Mutating a nanobody against the acetyltransferase NatE

The target is NatE, a eukaryotic enzyme that acetylates the N-terminal methionine of proteins.

Target sequence: MTRGNTELGEVTHHNIKQLKKLNQVVFPVSYNDKFYKDVLEVGELAKLAYFNDIVVGAVCCRIDVSENQRRLYIMTLGVLAPYRRYGIGTVMLEHVLKICEQDGNFDNVYLHVQVNNDSAIKFYENFGFEIVERKQNYYKRIEPADAFVLQKTFKK

Starting nanobody: DVQLVESGGGSVQAGGSLRLSCAASGRTSTLFQMAWFRQAPGKEREFVVAINLYIDEASYADSVKGRFTISVDNAKDTVYLQMNSLKPEDTAVYYCAAAVFVGRSAESYNYWGLGTQVTVSS

Backbone model:
């Protein structure tokens, strides 16, 4: 299998259905219309990944602001199974981390992963994420139901 | 920048039903989760139910499972709590809460309503 160019593209009204179909294949949960409506408003925090001009992955993030923290939450980051191991996930995660670096005002970036997802945990740990919490019964429809919170804290 | 307004509270006999509403306004696109908490006189505020606004999945406290049902109308940014088979121990002020994070503890919630009284008599 040849390595092609991986390019990130904008999520738009014209391609949102491609994102929806990708998410339905990659993730065990179904995201509702509010999710896709909100994704269209986050600008560079949502991207489609193209491998040889085919949509094979996507990343969707949001900014979470509380009284104590400004955090970036990775809601979804996924690649179609046949296209994993070509660095596509790295291209997407590096895009997100670059936004955080250029912004300079995020306390951390975080996400949830299923506790047995060793490959995802290793992937994020290679980028300086750490397990900071275990949330019991986070997933309602899959086993194991627990999630780890993975977090990368930014130095000031 | 988010306001939450509860309604639907009142008095009812044990075994009865009430339906609470919570309308969210303002920057509601920042909300990830909405929840109900309750506080009886002399007790700490306790979790009742939460719903994830992106996947429509709800998580209930054991004390209310099977009796209470949460639902959401995302077009109106409103959640509803259908409370059936009410018991005197359900008597409390019920608070609507909203968060940008996932959690069951009150500390996880960024926005709070003023509450609505529910009284269940024997």

The site on the target spans a loop at V29 to N32, a helix carrying K34 and D38, strands bearing R62 and Y73, and a loop at Y138 to R141. Numbering is sequential along each chain, and mutations are always in the binder. Every structure here is modeled, and every binding verdict is a prediction drawn from those models. The starting nanobody is the first lead.

1. Q: Would F to Q at position 32, with A to P at 58, disrupt predicted binding? A: Yes, binding is disrupted. In CDR1, Q32 still meets the target's Y73, while P58 in CDR2 gives up a faint touch on its K140. The binder's F101 also leaves the target's D64, S66 and R71, so the loop may have shifted.

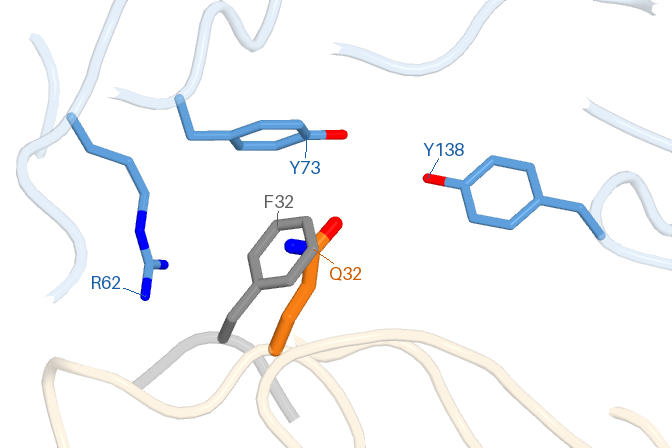
F to Q at 32 near the target's R62, Y73 and Y138, with the old side chain gray, the new orange and target residues blue. The close-ups each come from a single predicted structure, whose polar contacts are dashed; only those that persist from model to model count as bonds in the text.

2. Q: Does D to E at position 56, with N to E at 110, reduce predicted binding? A: No, it increases it, and this variant becomes the current lead. E56 in CDR2 keeps the hydrogen bond to the target's N32, now rests against it, and adds a backbone bond to the target's R141. E110 in CDR3 makes no lasting contact, so the longer acid at 56 is the likelier contributor.

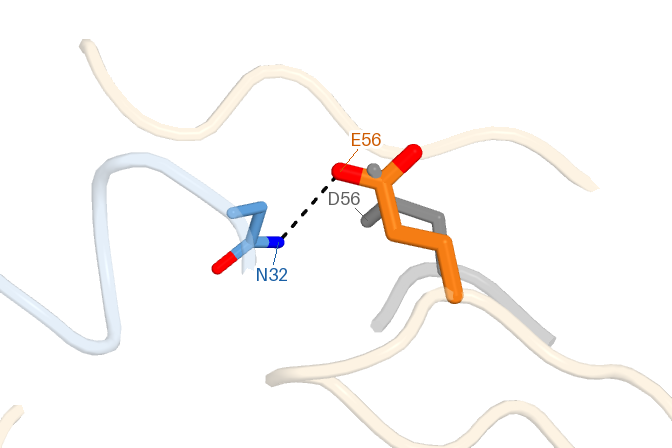
D to E at 56 beside the target's N32.

3. Q: With F to L at position 32 and F to I at 101, which way does predicted binding move? A: Sharply downward. L32 picks up the target's Y73, but I101 in CDR3 only grazes the target, where the phenyl ring lay against its D64, S66 and R71. The binder's E56 also loses its bond to the target's R141. Either mutation could be responsible.

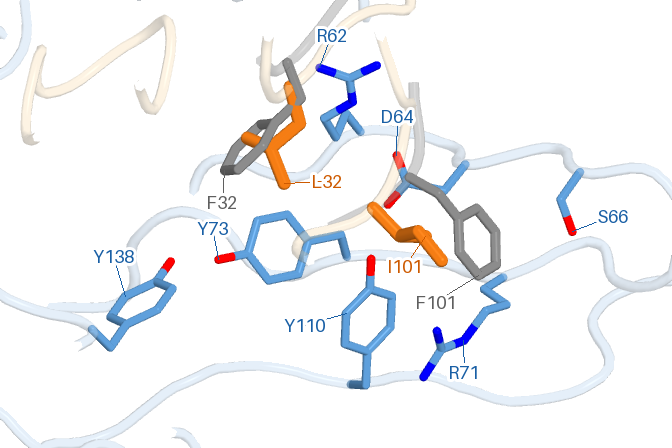
F to L at 32 and F to I at 101, with the target's R62, D64, S66, R71 and Y73.

4. Q: With S to W at position 29 and Y to Q at 54, is the binder predicted to hold more tightly or more loosely than the current lead? A: Far more loosely, with no reliable bound structure. Y54 in CDR2 nestles among the target's K34, F35, D38 and M75 and hydrogen-bonds to D38. Glutamine probably cannot fill that space, though a bulky tryptophan at the lightly engaged CDR1 position 29 could also interfere.

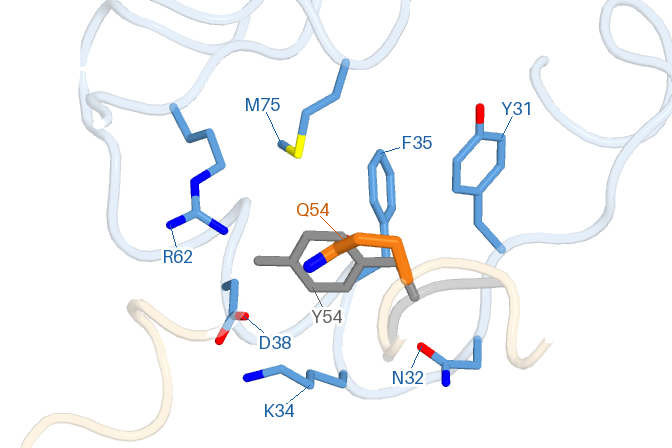
Y to Q at 54, overlaid on the lead's pose, near the target's K34, F35, D38 and M75.

5. Q: Is predicted binding lost with Y to A at position 54 and V to K at 102? A: Yes, it declines steeply, and the model finds no convincing placement. Alanine removes both ring and hydroxyl at 54. Lysine puts a charge where V102 in CDR3 leans on the target's Y73, which may add to the damage.

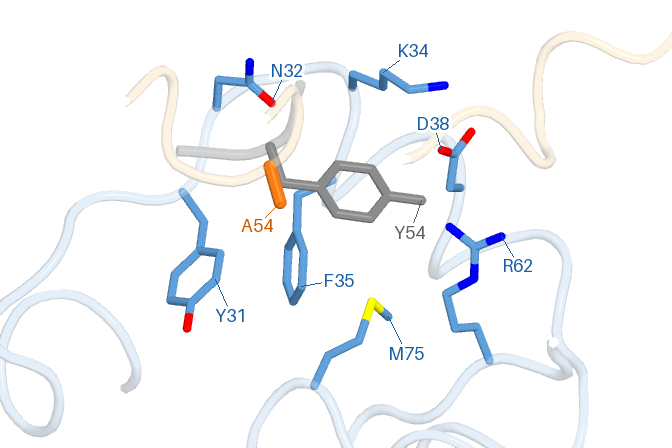
Y to A at 54, overlaid on the lead's pose, near the target's F35, D38 and M75.

6. Q: Is T to Y at position 30, with Y to M at 54, a predicted upgrade or downgrade? A: A large downgrade, with the binding mode uncertain. Methionine is hydrophobic but lacks a flat ring and a hydroxyl for the target's D38. The other mutation alters a CDR1 residue whose backbone bonds to the target's R62, so both are suspects.

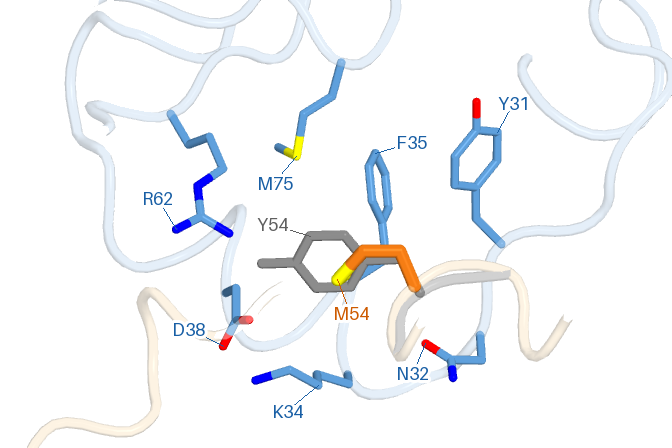
Y to M at 54, overlaid on the lead's pose, near the target's F35, D38 and M75.

7. Q: Would Y to V at position 54, with V to N at 102, disrupt predicted binding? A: Yes, severely, and no dependable complex emerges. Valine is short, and asparagine makes the contact with the target's Y73 polar. Every replacement of Y54 has a companion mutation, but their shared result suggests that the tyrosine is an anchor.

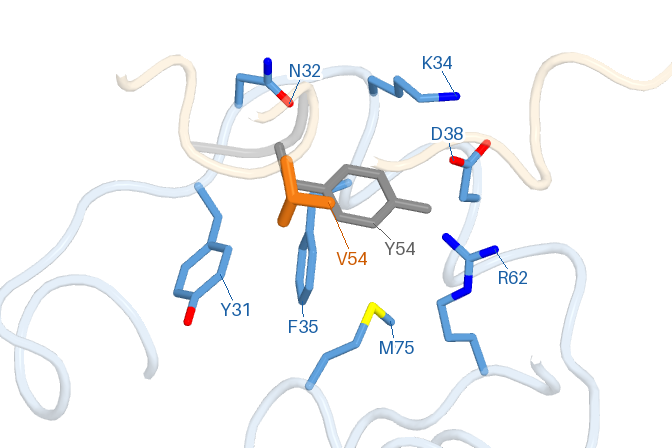
Y to V at 54, overlaid on the lead's pose, near the target's F35, D38 and M75.

8. Q: Does T to Y at position 30, with L to G at 31, reduce predicted binding? A: Yes, greatly. Position 30 loses its backbone bond to the target's R62, and the binder's T28 loses one to the target's K34. G31 stays as peripheral as the leucine. A large ring beside a flexible glycine may unsettle CDR1.

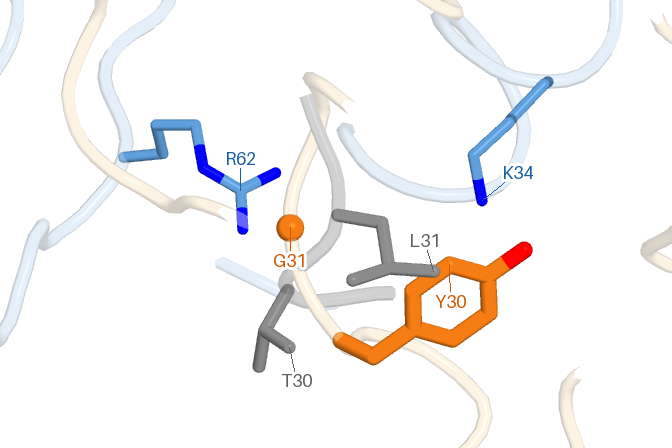
T to Y at 30 and L to G at 31, by the target's K34 and R62.

9. Q: With E to D at position 57 and F to I at 101, which way does predicted binding move? A: Upward, and both mutations enter the current lead. D57 in CDR2 keeps the salt bridge to the target's R141 and the hydrogen bond to its K140 backbone. I101 makes only faint contact, so the contacts do not explain the gain. The shorter acid may hold those bonds with less flexibility, and the ring at 101 appears dispensable.

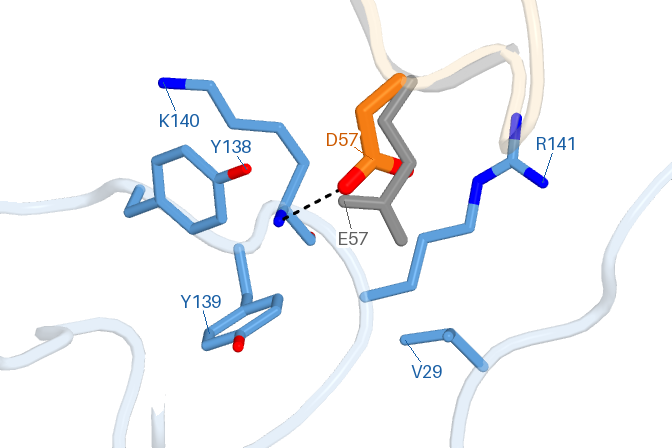
E to D at 57 beside the target's K140 and R141.

10. Q: With Q to T at position 33 and S to K at 108, is the predicted hold tighter or looser than the current lead's? A: Looser. Neither position, in CDR1 and CDR3 respectively, engages the target consistently before or after, so the contacts offer no explanation.

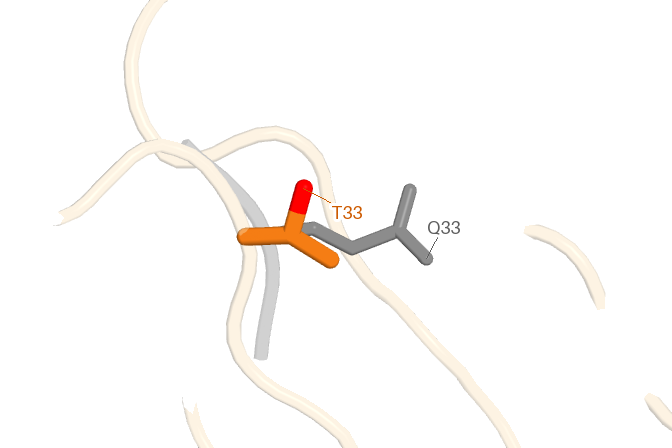
Q to T at 33, with no target residue close enough to draw.

11. Q: Is predicted binding lost with D to E at position 57 and Y to F at 109? A: Yes, it falls sharply. E57 keeps its hold on the target's K140 but loses the salt bridge to R141. Position 109 in CDR3 stays off the interface. With trial 9, this suggests aspartate fits better, although glutamate forms that bridge in an earlier lead and an indirect effect of F109 is possible.

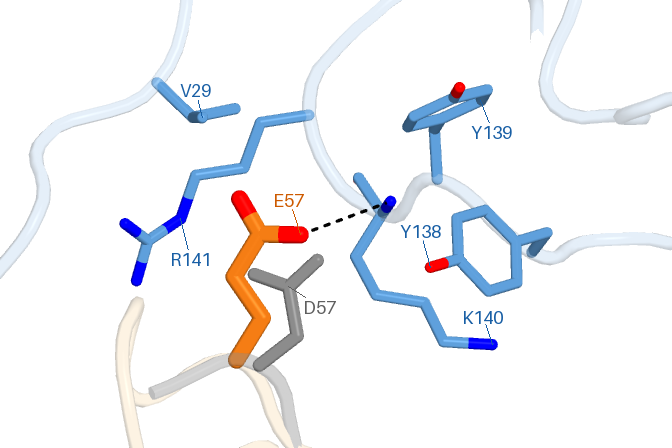
D to E at 57 beside the target's K140 and R141.

12. Q: Is T to I at position 30, with I to T at 55, a predicted upgrade or downgrade? A: A large downgrade. I30 preserves the backbone bond to the target's R62. I55 in CDR2 sits against the target's V29 and Y31, and threonine loses V29, though it gains a backbone bond to R141. The binder's D57 also loses its bond to the target's K140 backbone.

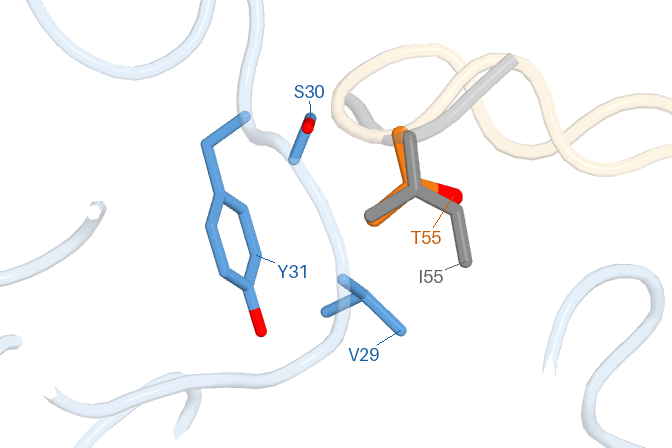
I to T at 55 by the target's V29, S30 and Y31.

13. Q: Would F to H at position 32, with I to T at 55, disrupt predicted binding? A: Yes, badly. H32 keeps the target's Y73 but loses its R62. T55 reaches both V29 and Y31 on the target, yet offers this hydrophobic patch a smaller, more polar surface. Again the binder's D57 loses its hydrogen bond.

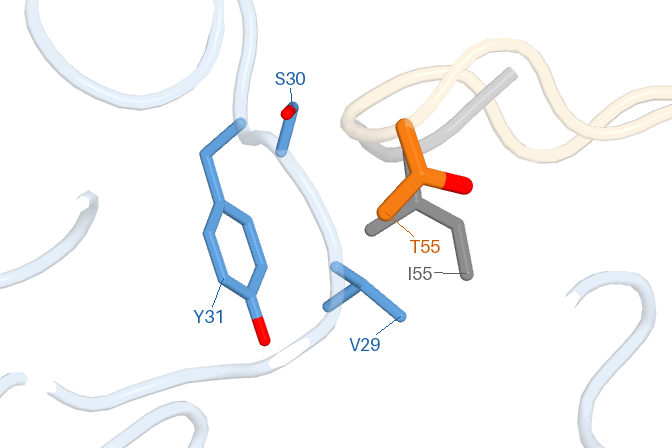
I to T at 55 against the target's V29 and Y31.

14. Q: Does I to T at position 55, with S to K at 105, reduce predicted binding? A: Yes, it reduces it. Position 105 in CDR3 stays clear of the target, and T55 still meets the target's V29 and Y31. Every T55 variant fares worse and loses the bond from D57 to the target's K140 backbone, so isoleucine may help position this loop.

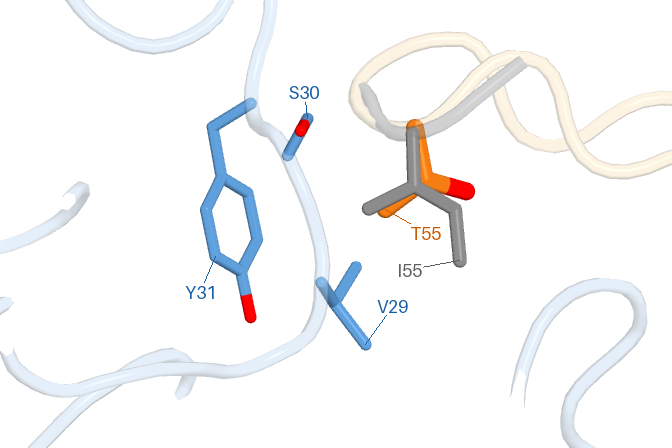
I to T at 55 near the target's V29, S30 and Y31.

15. Q: With L to N at position 53 and E to S at 56, which way does predicted binding move? A: Steeply downward, leaving no trustworthy bound structure. L53 in CDR2 lies along the target's K34, and both original residues hydrogen-bond to its N32. Asparagine probably suits the lysine's hydrocarbon stem less well, and serine may be too short to reach N32.

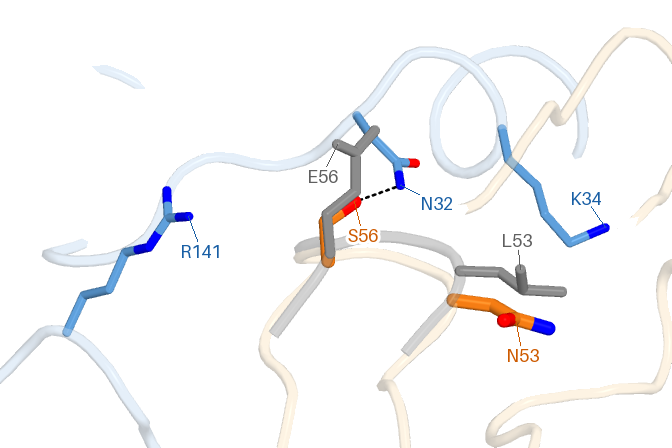
L to N at 53 and E to S at 56, with the target's N32, K34 and R141.

16. Q: With D to Y at position 57 and I to L at 101, is the predicted hold tighter or looser than the current lead's? A: Far looser. Y57 spreads over the target's V29, Y139 and K140 but gives up the salt bridge and hydrogen bond, while L101 settles against the target's D64. The added packing apparently cannot replace an acid beside this basic loop.

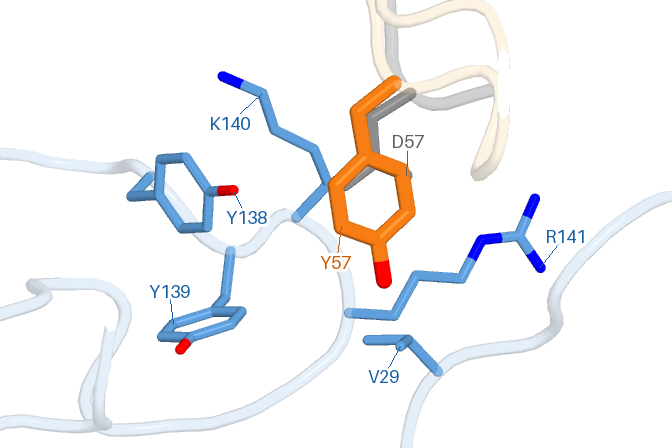
D to Y at 57 among the target's V29, Y139, K140 and R141.

17. Q: Is predicted binding lost with F to H at position 32 and G to T at 103? A: No, it is gained, and both mutations are kept. H32 meets the target's R62 and Y73 as phenylalanine does, and T103 in CDR3 makes no persistent contact. New hydrogen bonds link the binder's L31 backbone and Y54 to the target's R62, and the binder's S108 to its E67. Threonine may stiffen CDR3, but neither mutation is tested alone. Since histidine is tolerated here, T55 is the likelier cause of the drop in trial 13.

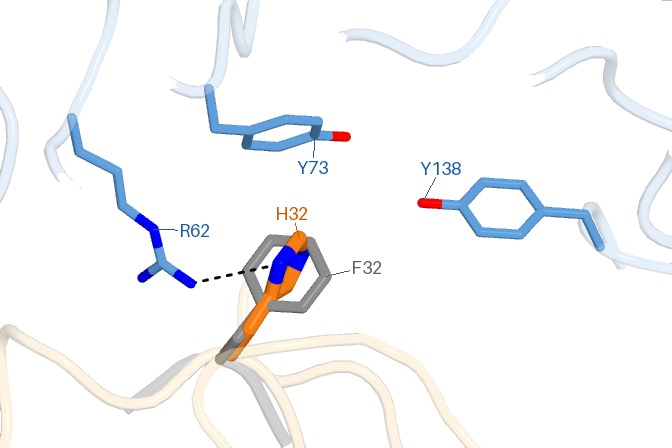
F to H at 32 with the target's R62, Y73 and Y138.

The design from trial 17 is the best overall, and is predicted to bind far better than the starting nanobody. It carries H32, E56, D57, I101, T103 and E110.

Final sequence: DVQLVESGGGSVQAGGSLRLSCAASGRTSTLHQMAWFRQAPGKEREFVVAINLYIEDASYADSVKGRFTISVDNAKDTVYLQMNSLKPEDTAVYYCAAAVIVTRSAESYEYWGLGTQVTVSS

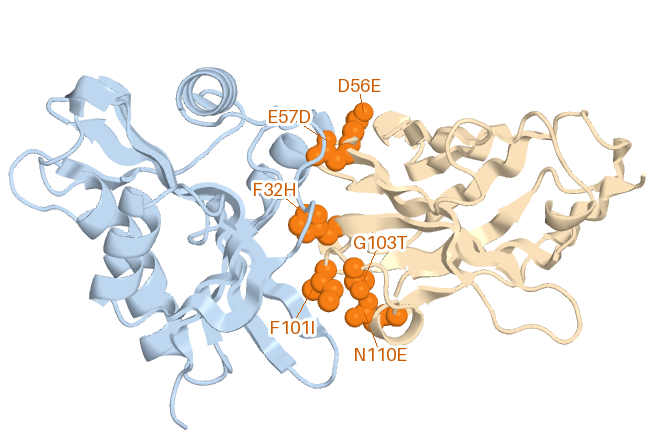
The final complex, with the target pale blue, the binder pale orange and the mutated side chains as orange spheres.

The predictions favor an interface centered on CDR2. They call for tyrosine at 54 among the target's K34, F35, D38 and M75, flanked by hydrophobic L53 against its K34 and I55 against its V29 and Y31. Acids follow: glutamate at 56 for the target's N32, and aspartate at 57 for its K140 and R141. In CDR1, they favor backbone bonds to the target's K34 and R62 and a ring at 32, while CDR3 can do without a ring at 101.

With every mutation tested in a pair, the cautions are inferences. The models disfavor replacing Y54, putting polar residues at 53 or 55, removing the acid at 56 or 57, and placing a bulky ring at 30.